# Substitutions in a nanobody directed at a ketosteroid isomerase-like protein

The binder covers a largely polar helical face, with neighbouring loop and strand residues, on a ketosteroid isomerase-like protein from Pseudomonadota. All structures and changes in binding described here are computed, not measured.

Target sequence: MTTLTMDVLNKIIDAFNAHDVDTLVDSFAEDGEFLLAAGPDIWGTRLKGKAAIREALTKRFATTPDIQWTEGKNWIIGDKALSEWRVTATQPNGDKLDLRGCDLWEFRGDKIVKKDTYYKQIVK

Starting binder, a 125-residue nanobody (VHH): QVQLVESGGGLVQAGGSLRLSCAASGFTLGSYAAAWFRRAPGKEREFVAAIGRSGSLTYYADSVKGRFTISRDHAKNTVSLQMNSLRPEDTAVYYCAALNIFAPKYAEPERYDYWGQGTRVTVSA

The two are predicted to dock like this:
Amino acid sequence: MTTLTMDVLNKIIDAFNAHDVDTLVDSFAEDGEFLLAAGPDIWGTRLKGKAAIREALTKRFATTPDIQWTEGKNWIIGDKALSEWRVTATQPNGDKLDLRGCDLWEFRGDKIVKKDTYYKQIVK
Amino acid sequence: QVQLVESGGGLVQAGGSLRLSCAASGFTLGSYAAAWFRRAPGKEREFVAAIGRSGSLTYYADSVKGRFTISRDHAKNTVSLQMNSLRPEDTAVYYCAALNIFAPKYAEPERYDYWGQGTRVTVSA
Repeated sequence: MTTLTMDVLNKIIDAFNAHDVDTLVDSFAEDGEFLLAAGPDIWGTRLKGKAAIREALTKRFATTPDIQWTEGKNWIIGDKALSEWRVTATQPNGDKLDLRGCDLWEFRGDKIVKKDTYYKQIVK
Repeated sequence: QVQLVESGGGLVQAGGSLRLSCAASGFTLGSYAAAWFRRAPGKEREFVAAIGRSGSLTYYADSVKGRFTISRDHAKNTVSLQMNSLRPEDTAVYYCAALNIFAPKYAEPERYDYWGQGTRVTVSA
């Protein structure tokens, strides 16, 4: 029986930093959802299922090829997790992304059912 | 100051095995992704293997897949390379490298912030 552990979560986080789309998509459940930090709805953008997630991750890594998540701290409570981190990237228009954010995770076994991403808003 | 020190190199016959180790001083290696590179005489450094912080995510050059295994031991603060079924073509100086976070282009030596001085492996026919 496979359960959520820090090794499972760390592997997923490592795969994000490696831009390893195949490993990332495999880490989601078939009905898994990825809620992006930005989008038209109160939950941002909702990506449902592996095909949508693969398309979005492929595009994200192609358009922000230097995106990285650093300074991470993680907590696990049963089948849920919280990650906090610093995200950095160079946007296609040359602007720098550099902010703190977090993910609220829900798992079924070792597969992601929901990854809910939040960014700090920097006001200039 | 971060320092990486490789050990375990030596002379071995083709078909034999060696285990290389990379130890860190001045910091906790477990917070870093790590890799092994090698340089044969007259050649540039080439990627051998990489491992993420968890130890669960690994990558290998095609030339060593199935023969080499990268691993890490957080308690000993080390990263290791088990080299089996060695061939004369594996003869090189092997370098340990570390990067604060796993990154794309992990096979490019320019991505790595810290390097050891290398340990020589010679595989005789």

Numbering is sequential along each chain and follows no antibody scheme. In the starting binder's CDR2, R53 forms a salt bridge with target D14, while S54 lies against target N10 and makes a backbone hydrogen bond to D14. Binder S56 rests on target K11, L57 covers K11, D14 and A15, and Y59 meets A18 and hydrogen-bonds to D20. In CDR3, I101 contacts target N17, Q68 and T70, and P104 contacts H19. Each step is compared with the parent sequence, the best design up to that point, and all substitutions are in the binder.

Step 1. With S56K and F102Y, predicted affinity worsens sharply. In the parent, S56 sits against target K11, and F102 grazes D14, N17, A18 and Q68. The variant cannot be placed reliably on the target. A lysine beside K11 may suffer charge repulsion, but its effect is not separable from that of the tyrosine. Neither substitution is kept.

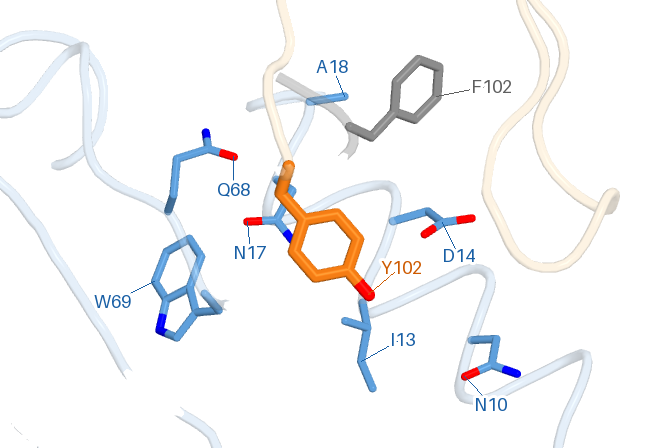
F102Y is laid onto the parent's pose near target D14, N17, A18 and Q68, with the old side chain gray, the new one orange and target residues blue. Here and below, any dashes link polar atoms that lie close in one sampled model; the description keeps to bonds found in a majority of the models.

Step 2. The binder with G52E and S54G should bind far less avidly than the parent sequence. No dependable complex emerges. G52 lies at the edge of target D14, so glutamate could bring like charges together, while glycine at 54 removes a side chain that rests on N10. The parent is retained.

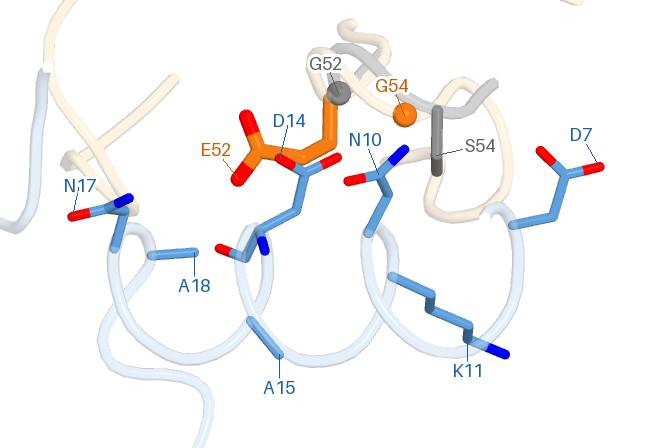
G52E and S54G are laid onto the parent's pose beside target N10, K11 and D14.

Step 3. The pair L57W and Y59I is predicted to hurt binding severely and is dropped. The variant's position is uncertain. Tryptophan may be too bulky for the leucine's place over target K11, D14 and A15, and isoleucine has no hydroxyl with which to hydrogen-bond to D20.

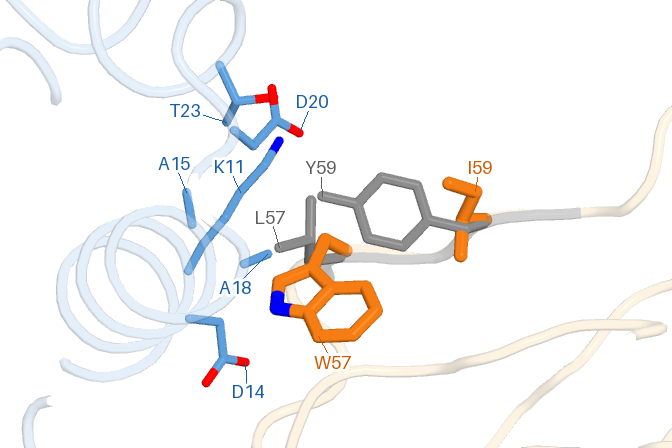
L57W and Y59I are shown on the parent's pose with target K11, D14, A15, A18 and D20.

Step 4. For L57H with F102Y, computed affinity sinks far below that of the parent sequence, which stays in place. No binding mode is well defined. Histidine puts a polar ring where leucine lies along the target helix, which could weaken packing. F102Y also appears in step 1, however, and may share the responsibility.

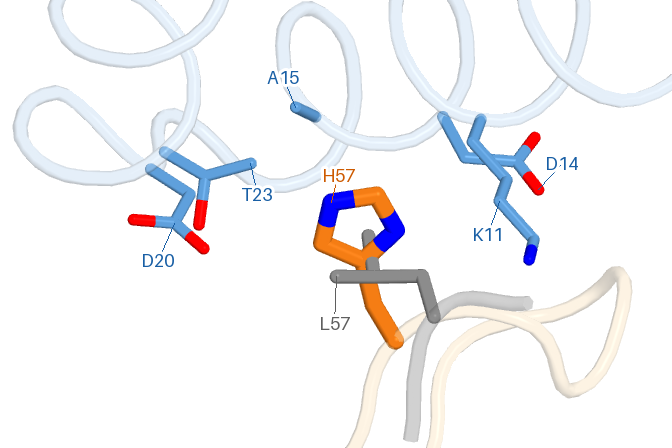
L57H is shown with target K11, D14, A15, D20 and T23.

Step 5. The net result of G52M and F102P is improved predicted binding, and both are carried forward. M52 settles against target D14, which glycine only brushed, while P102 remains peripheral, near N17 and Q68. Binder R53 gains a hydrogen bond to the backbone of target W69, S56 gains contact with N10, and I101 loses T70. Methionine plausibly fills empty space and proline may stiffen CDR3, but neither is tested alone.

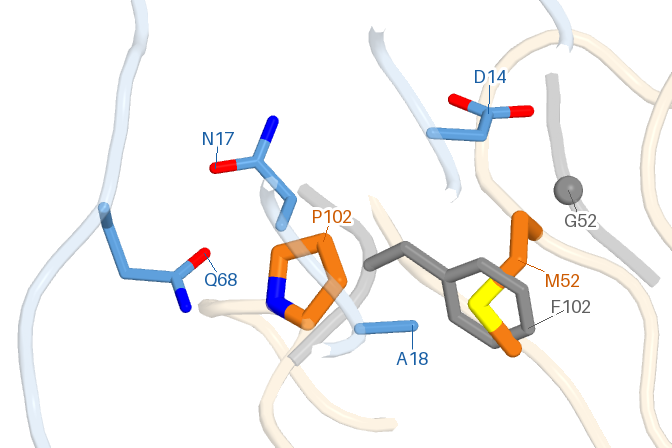
G52M and F102P are shown with target D14, N17, A18 and Q68.

Step 6. The S54T and L57F variant is expected to bind much more loosely than the parent sequence and is set aside. In the parent, S54 hydrogen-bonds to target D14 through both backbone and side chain, and L57 lies over the same residue. The variant has no trustworthy pose, but a branched threonine and a rigid aromatic ring could each crowd this arrangement.

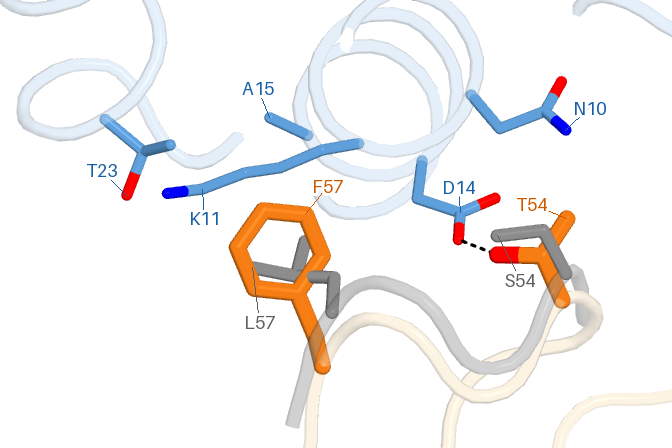
S54T and L57F are shown with target N10, K11, D14, A15 and T23.

Step 7. With R53Q and P102T, predicted affinity improves, and the variant becomes the parent. Q53 gives up the hydrogen bond to target W69, and T102 only skims P65 through Q68. The gains lie elsewhere: binder M52 reaches target A18, and S56 and L57 add backbone hydrogen bonds to D14. The benefit may therefore be indirect, arising from a closer seating of CDR2 on the helix.

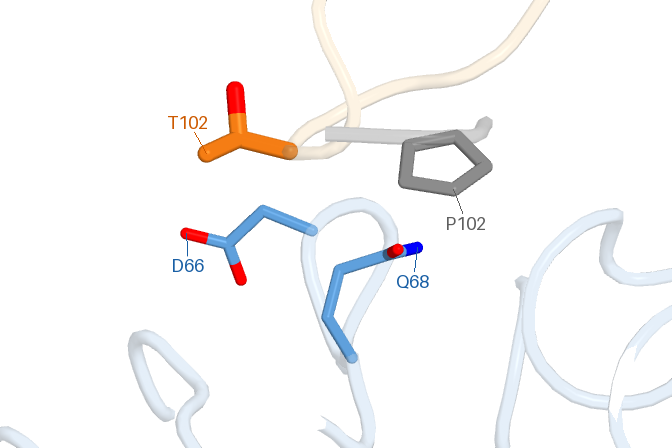
P102T is shown near target D66 and Q68, with the preceding binder laid onto the variant's pose.

Step 8. The binder with S54Y and L57F is expected to bind far less avidly than the parent sequence and is not kept. Y54 adds contact with target I13 but lacks the serine's side-chain hydrogen bond to D14. F57 shifts from K11 toward D20 and T23 and loses its backbone bond to D14, while binder Y59 loses its hold on D20. Binder S31 and Y32 now reach target E71, and Q53 makes a backbone bond to D14. These gains apparently do not offset the bonds lost at the aspartates.

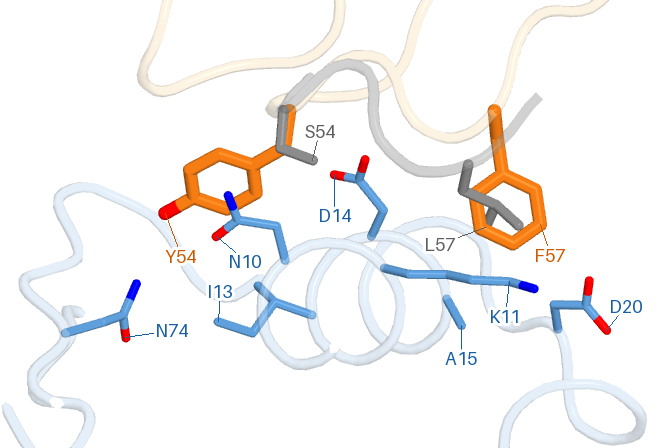
S54Y and L57F are shown with target N10, K11, I13, D14, A15 and D20.

Step 9. Combining G55A and L57G appears, in the model, to hurt binding greatly, so the parent stands. No clear docking arrangement results. Glycine at 57 removes the side chain covering target K11, D14 and A15. G55 has only marginal contact with D14, but it may permit a CDR2 turn that alanine strains.

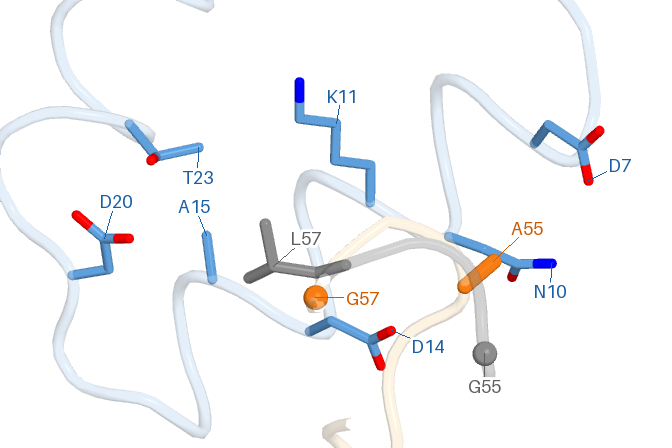
G55A and L57G are laid onto the parent's pose beside target N10, K11, D14 and A15.

Step 10. For S54N with L57D, computed affinity falls far below that of the parent sequence, and both are discarded. The variant's contacts are unresolved. Aspartate at 57 would replace nonpolar packing with a negative charge beside target D14, and asparagine may be too long to reproduce the serine's hydrogen bond there.

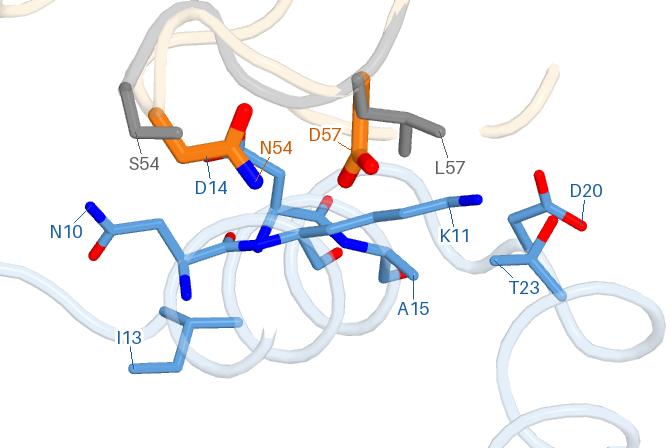
S54N and L57D are shown on the parent's pose with target N10, K11, D14 and A15.

Step 11. The net result of G55P and L57D is much poorer predicted binding, with no reliable pose, and the parent is unchanged. The aspartate again risks repulsion from target D14. Proline restricts the backbone where glycine leaves it free, and could distort the loop that presents binder S54 and S56 to the helix.

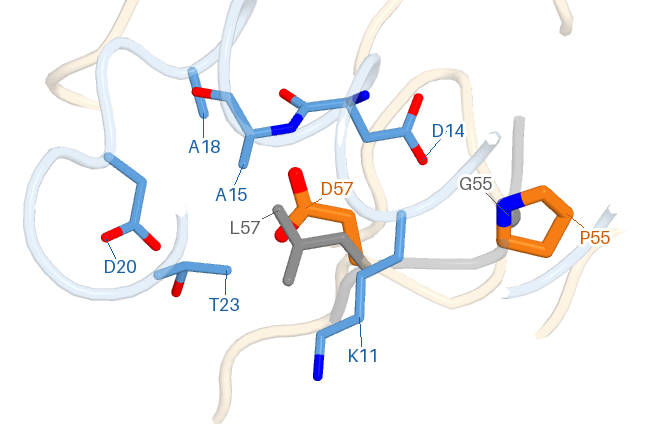
G55P and L57D are laid onto the parent's pose near target K11, D14, A15 and D20.

Step 12. The Y59K and I101L variant is expected to bind more loosely than the parent sequence and is not adopted. K59 forms a salt bridge with target D20 in place of the tyrosine's hydrogen bond and packing, while L101 preserves a backbone hydrogen bond to Q68. A flexible lysine's charge pairing may be worth less than a ring that both packs and bonds, although a cost from the leucine cannot be excluded.

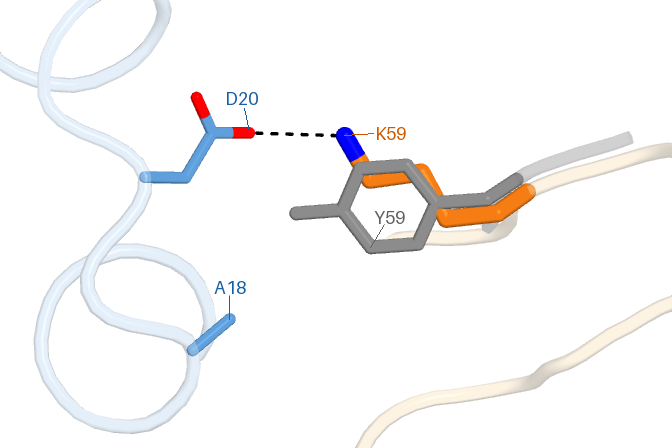
Y59K is shown with target A18 and D20.

Step 13. With M52K and S56R, predicted affinity worsens greatly, and the parent is retained. The variant finds no convincing position. Although target D14 is acidic, lysine at 52 may pay to shed water where methionine lies against D14 and A18. Arginine at 56 would add bulk and positive charge beside target K11, much like the lysine in step 1.

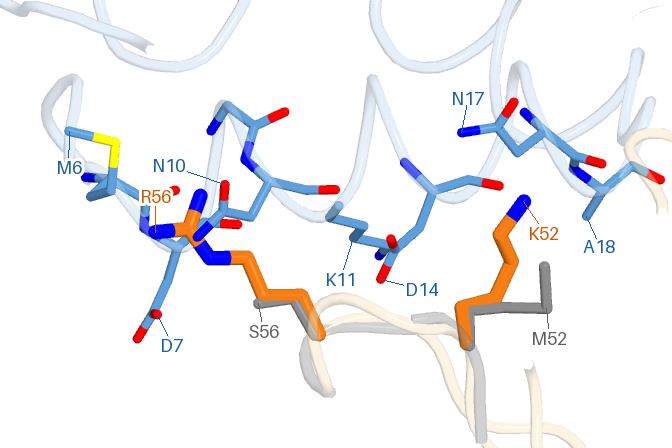
M52K and S56R are shown on the parent's pose with target N10, K11, D14 and A18.

Step 14. The binder with M52K and Q53K is predicted to bind far less avidly than the parent sequence and is dropped. Its placement is also uncertain. Q53 makes only glancing contact with target D14, N17 and Q68, so there is little to lose directly at that position. M52K, shared with step 13, is the likelier cause, though neither step isolates it.

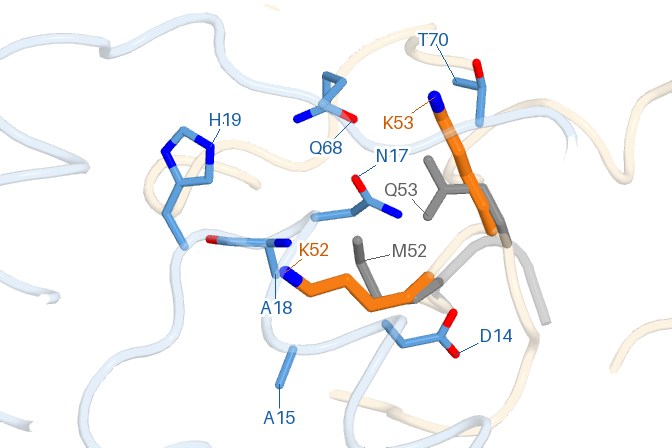
M52K and Q53K are laid onto the parent's pose near target D14, N17, A18 and Q68.

Step 15. The pair Q53R and P104G is predicted to help binding, and both enter the parent sequence. The restored arginine hydrogen-bonds to target Q68. At 104, the proline's packing against target A18 gives way to a hydrogen bond between the two backbones. Glycine has the amide hydrogen that proline lacks, and its small size may allow a closer approach. Either new bond could contribute.

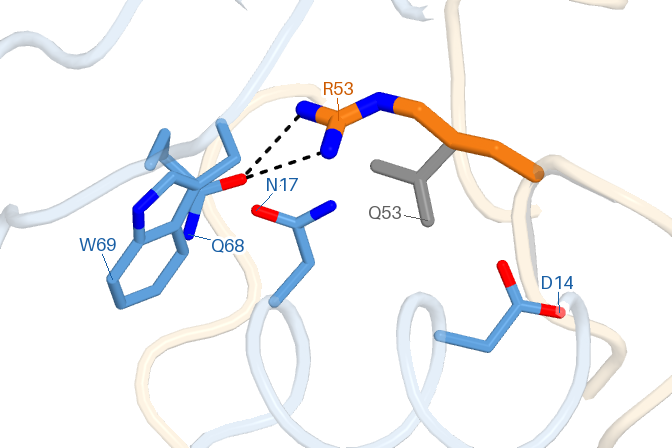
Q53R is shown with target D14, N17, Q68 and W69.

Step 16. For S31D with T102P, computed affinity rises above that of the parent sequence, and both are kept. P102 loses the threonine's hydrogen bond to the backbone of target N17, but binder A103 now bonds to that backbone through its own. In this sequence, proline may hold CDR3 in a shape suited to such pairing. Position 31, in CDR1, has no stable target contact before or after, so the contacts explain no role for it.

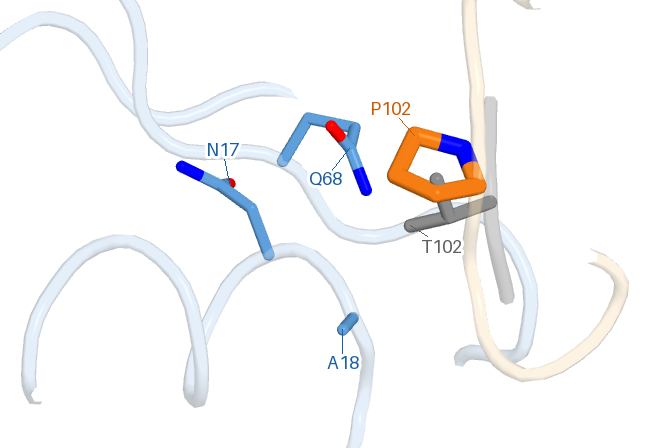
T102P is shown with target N17, A18 and Q68.

Step 17. The net result of A103T and G104A is much poorer predicted binding, and neither is kept. T103 loses the backbone bond to target N17 and the contact with H19. A104 takes over both, but gives up the backbone bond to A18. CDR2 also shifts: R53 trades its bond to target Q68 for a salt bridge with D14, and S54 moves from N10 to K11 and loses its side-chain bond to D14. The larger side chains seem to push CDR3 out of register.

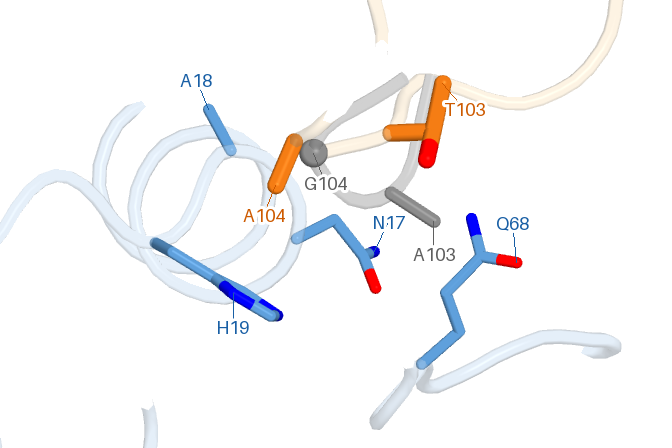
A103T and G104A are shown with target N17, A18, H19 and Q68, with the preceding binder laid onto the variant's pose.

The best design overall is the variant from step 16, which differs from the start by S31D, G52M, F102P and P104G. Its predicted binding is far better than that of the starting binder, and its interface is modelled with confidence.

Final sequence: QVQLVESGGGLVQAGGSLRLSCAASGFTLGDYAAAWFRRAPGKEREFVAAIMRSGSLTYYADSVKGRFTISRDHAKNTVSLQMNSLRPEDTAVYYCAALNIPAGKYAEPERYDYWGQGTRVTVSA

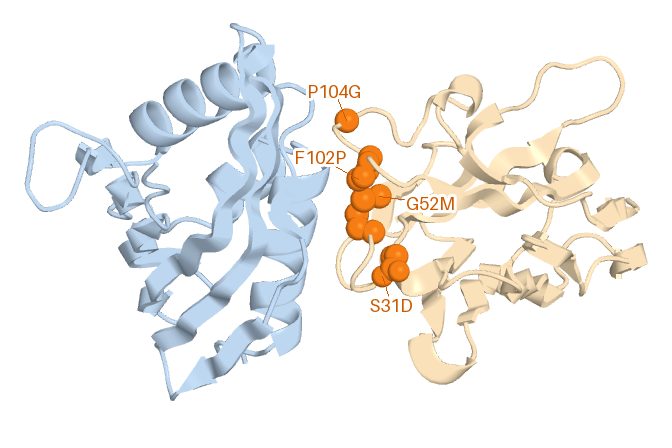
The whole final complex is shown with the target pale blue, the binder pale orange and the side chains that differ from the start as orange spheres.

The predictions favor a binder whose CDR2 fits closely around target D14 with uncharged side chains: a flexible, nonpolar methionine at 52, a small hydrogen-bonding serine at 54, glycine at 55, serine at 56 and an aliphatic leucine at 57. On either side, binder R53 reaches target Q68, and Y59 offers both a ring and a hydroxyl to target D20. In CDR3, they favor I101 against target Q68, followed by proline at 102 and the small residues A103 and G104, whose backbones pair with those of target N17 and A18.

They disfavor charge at binder position 52, long basic side chains at 56, lysine at 59, tyrosine at 102 and added bulk across 103 and 104. Every variant that replaces S54, G55 or L57 is predicted to bind far worse. Because the substitutions come in pairs, these preferences for individual positions remain inferences. Taken together, they suggest that close fit and well-placed hydrogen bonds matter more on this surface than added salt bridges or larger side chains.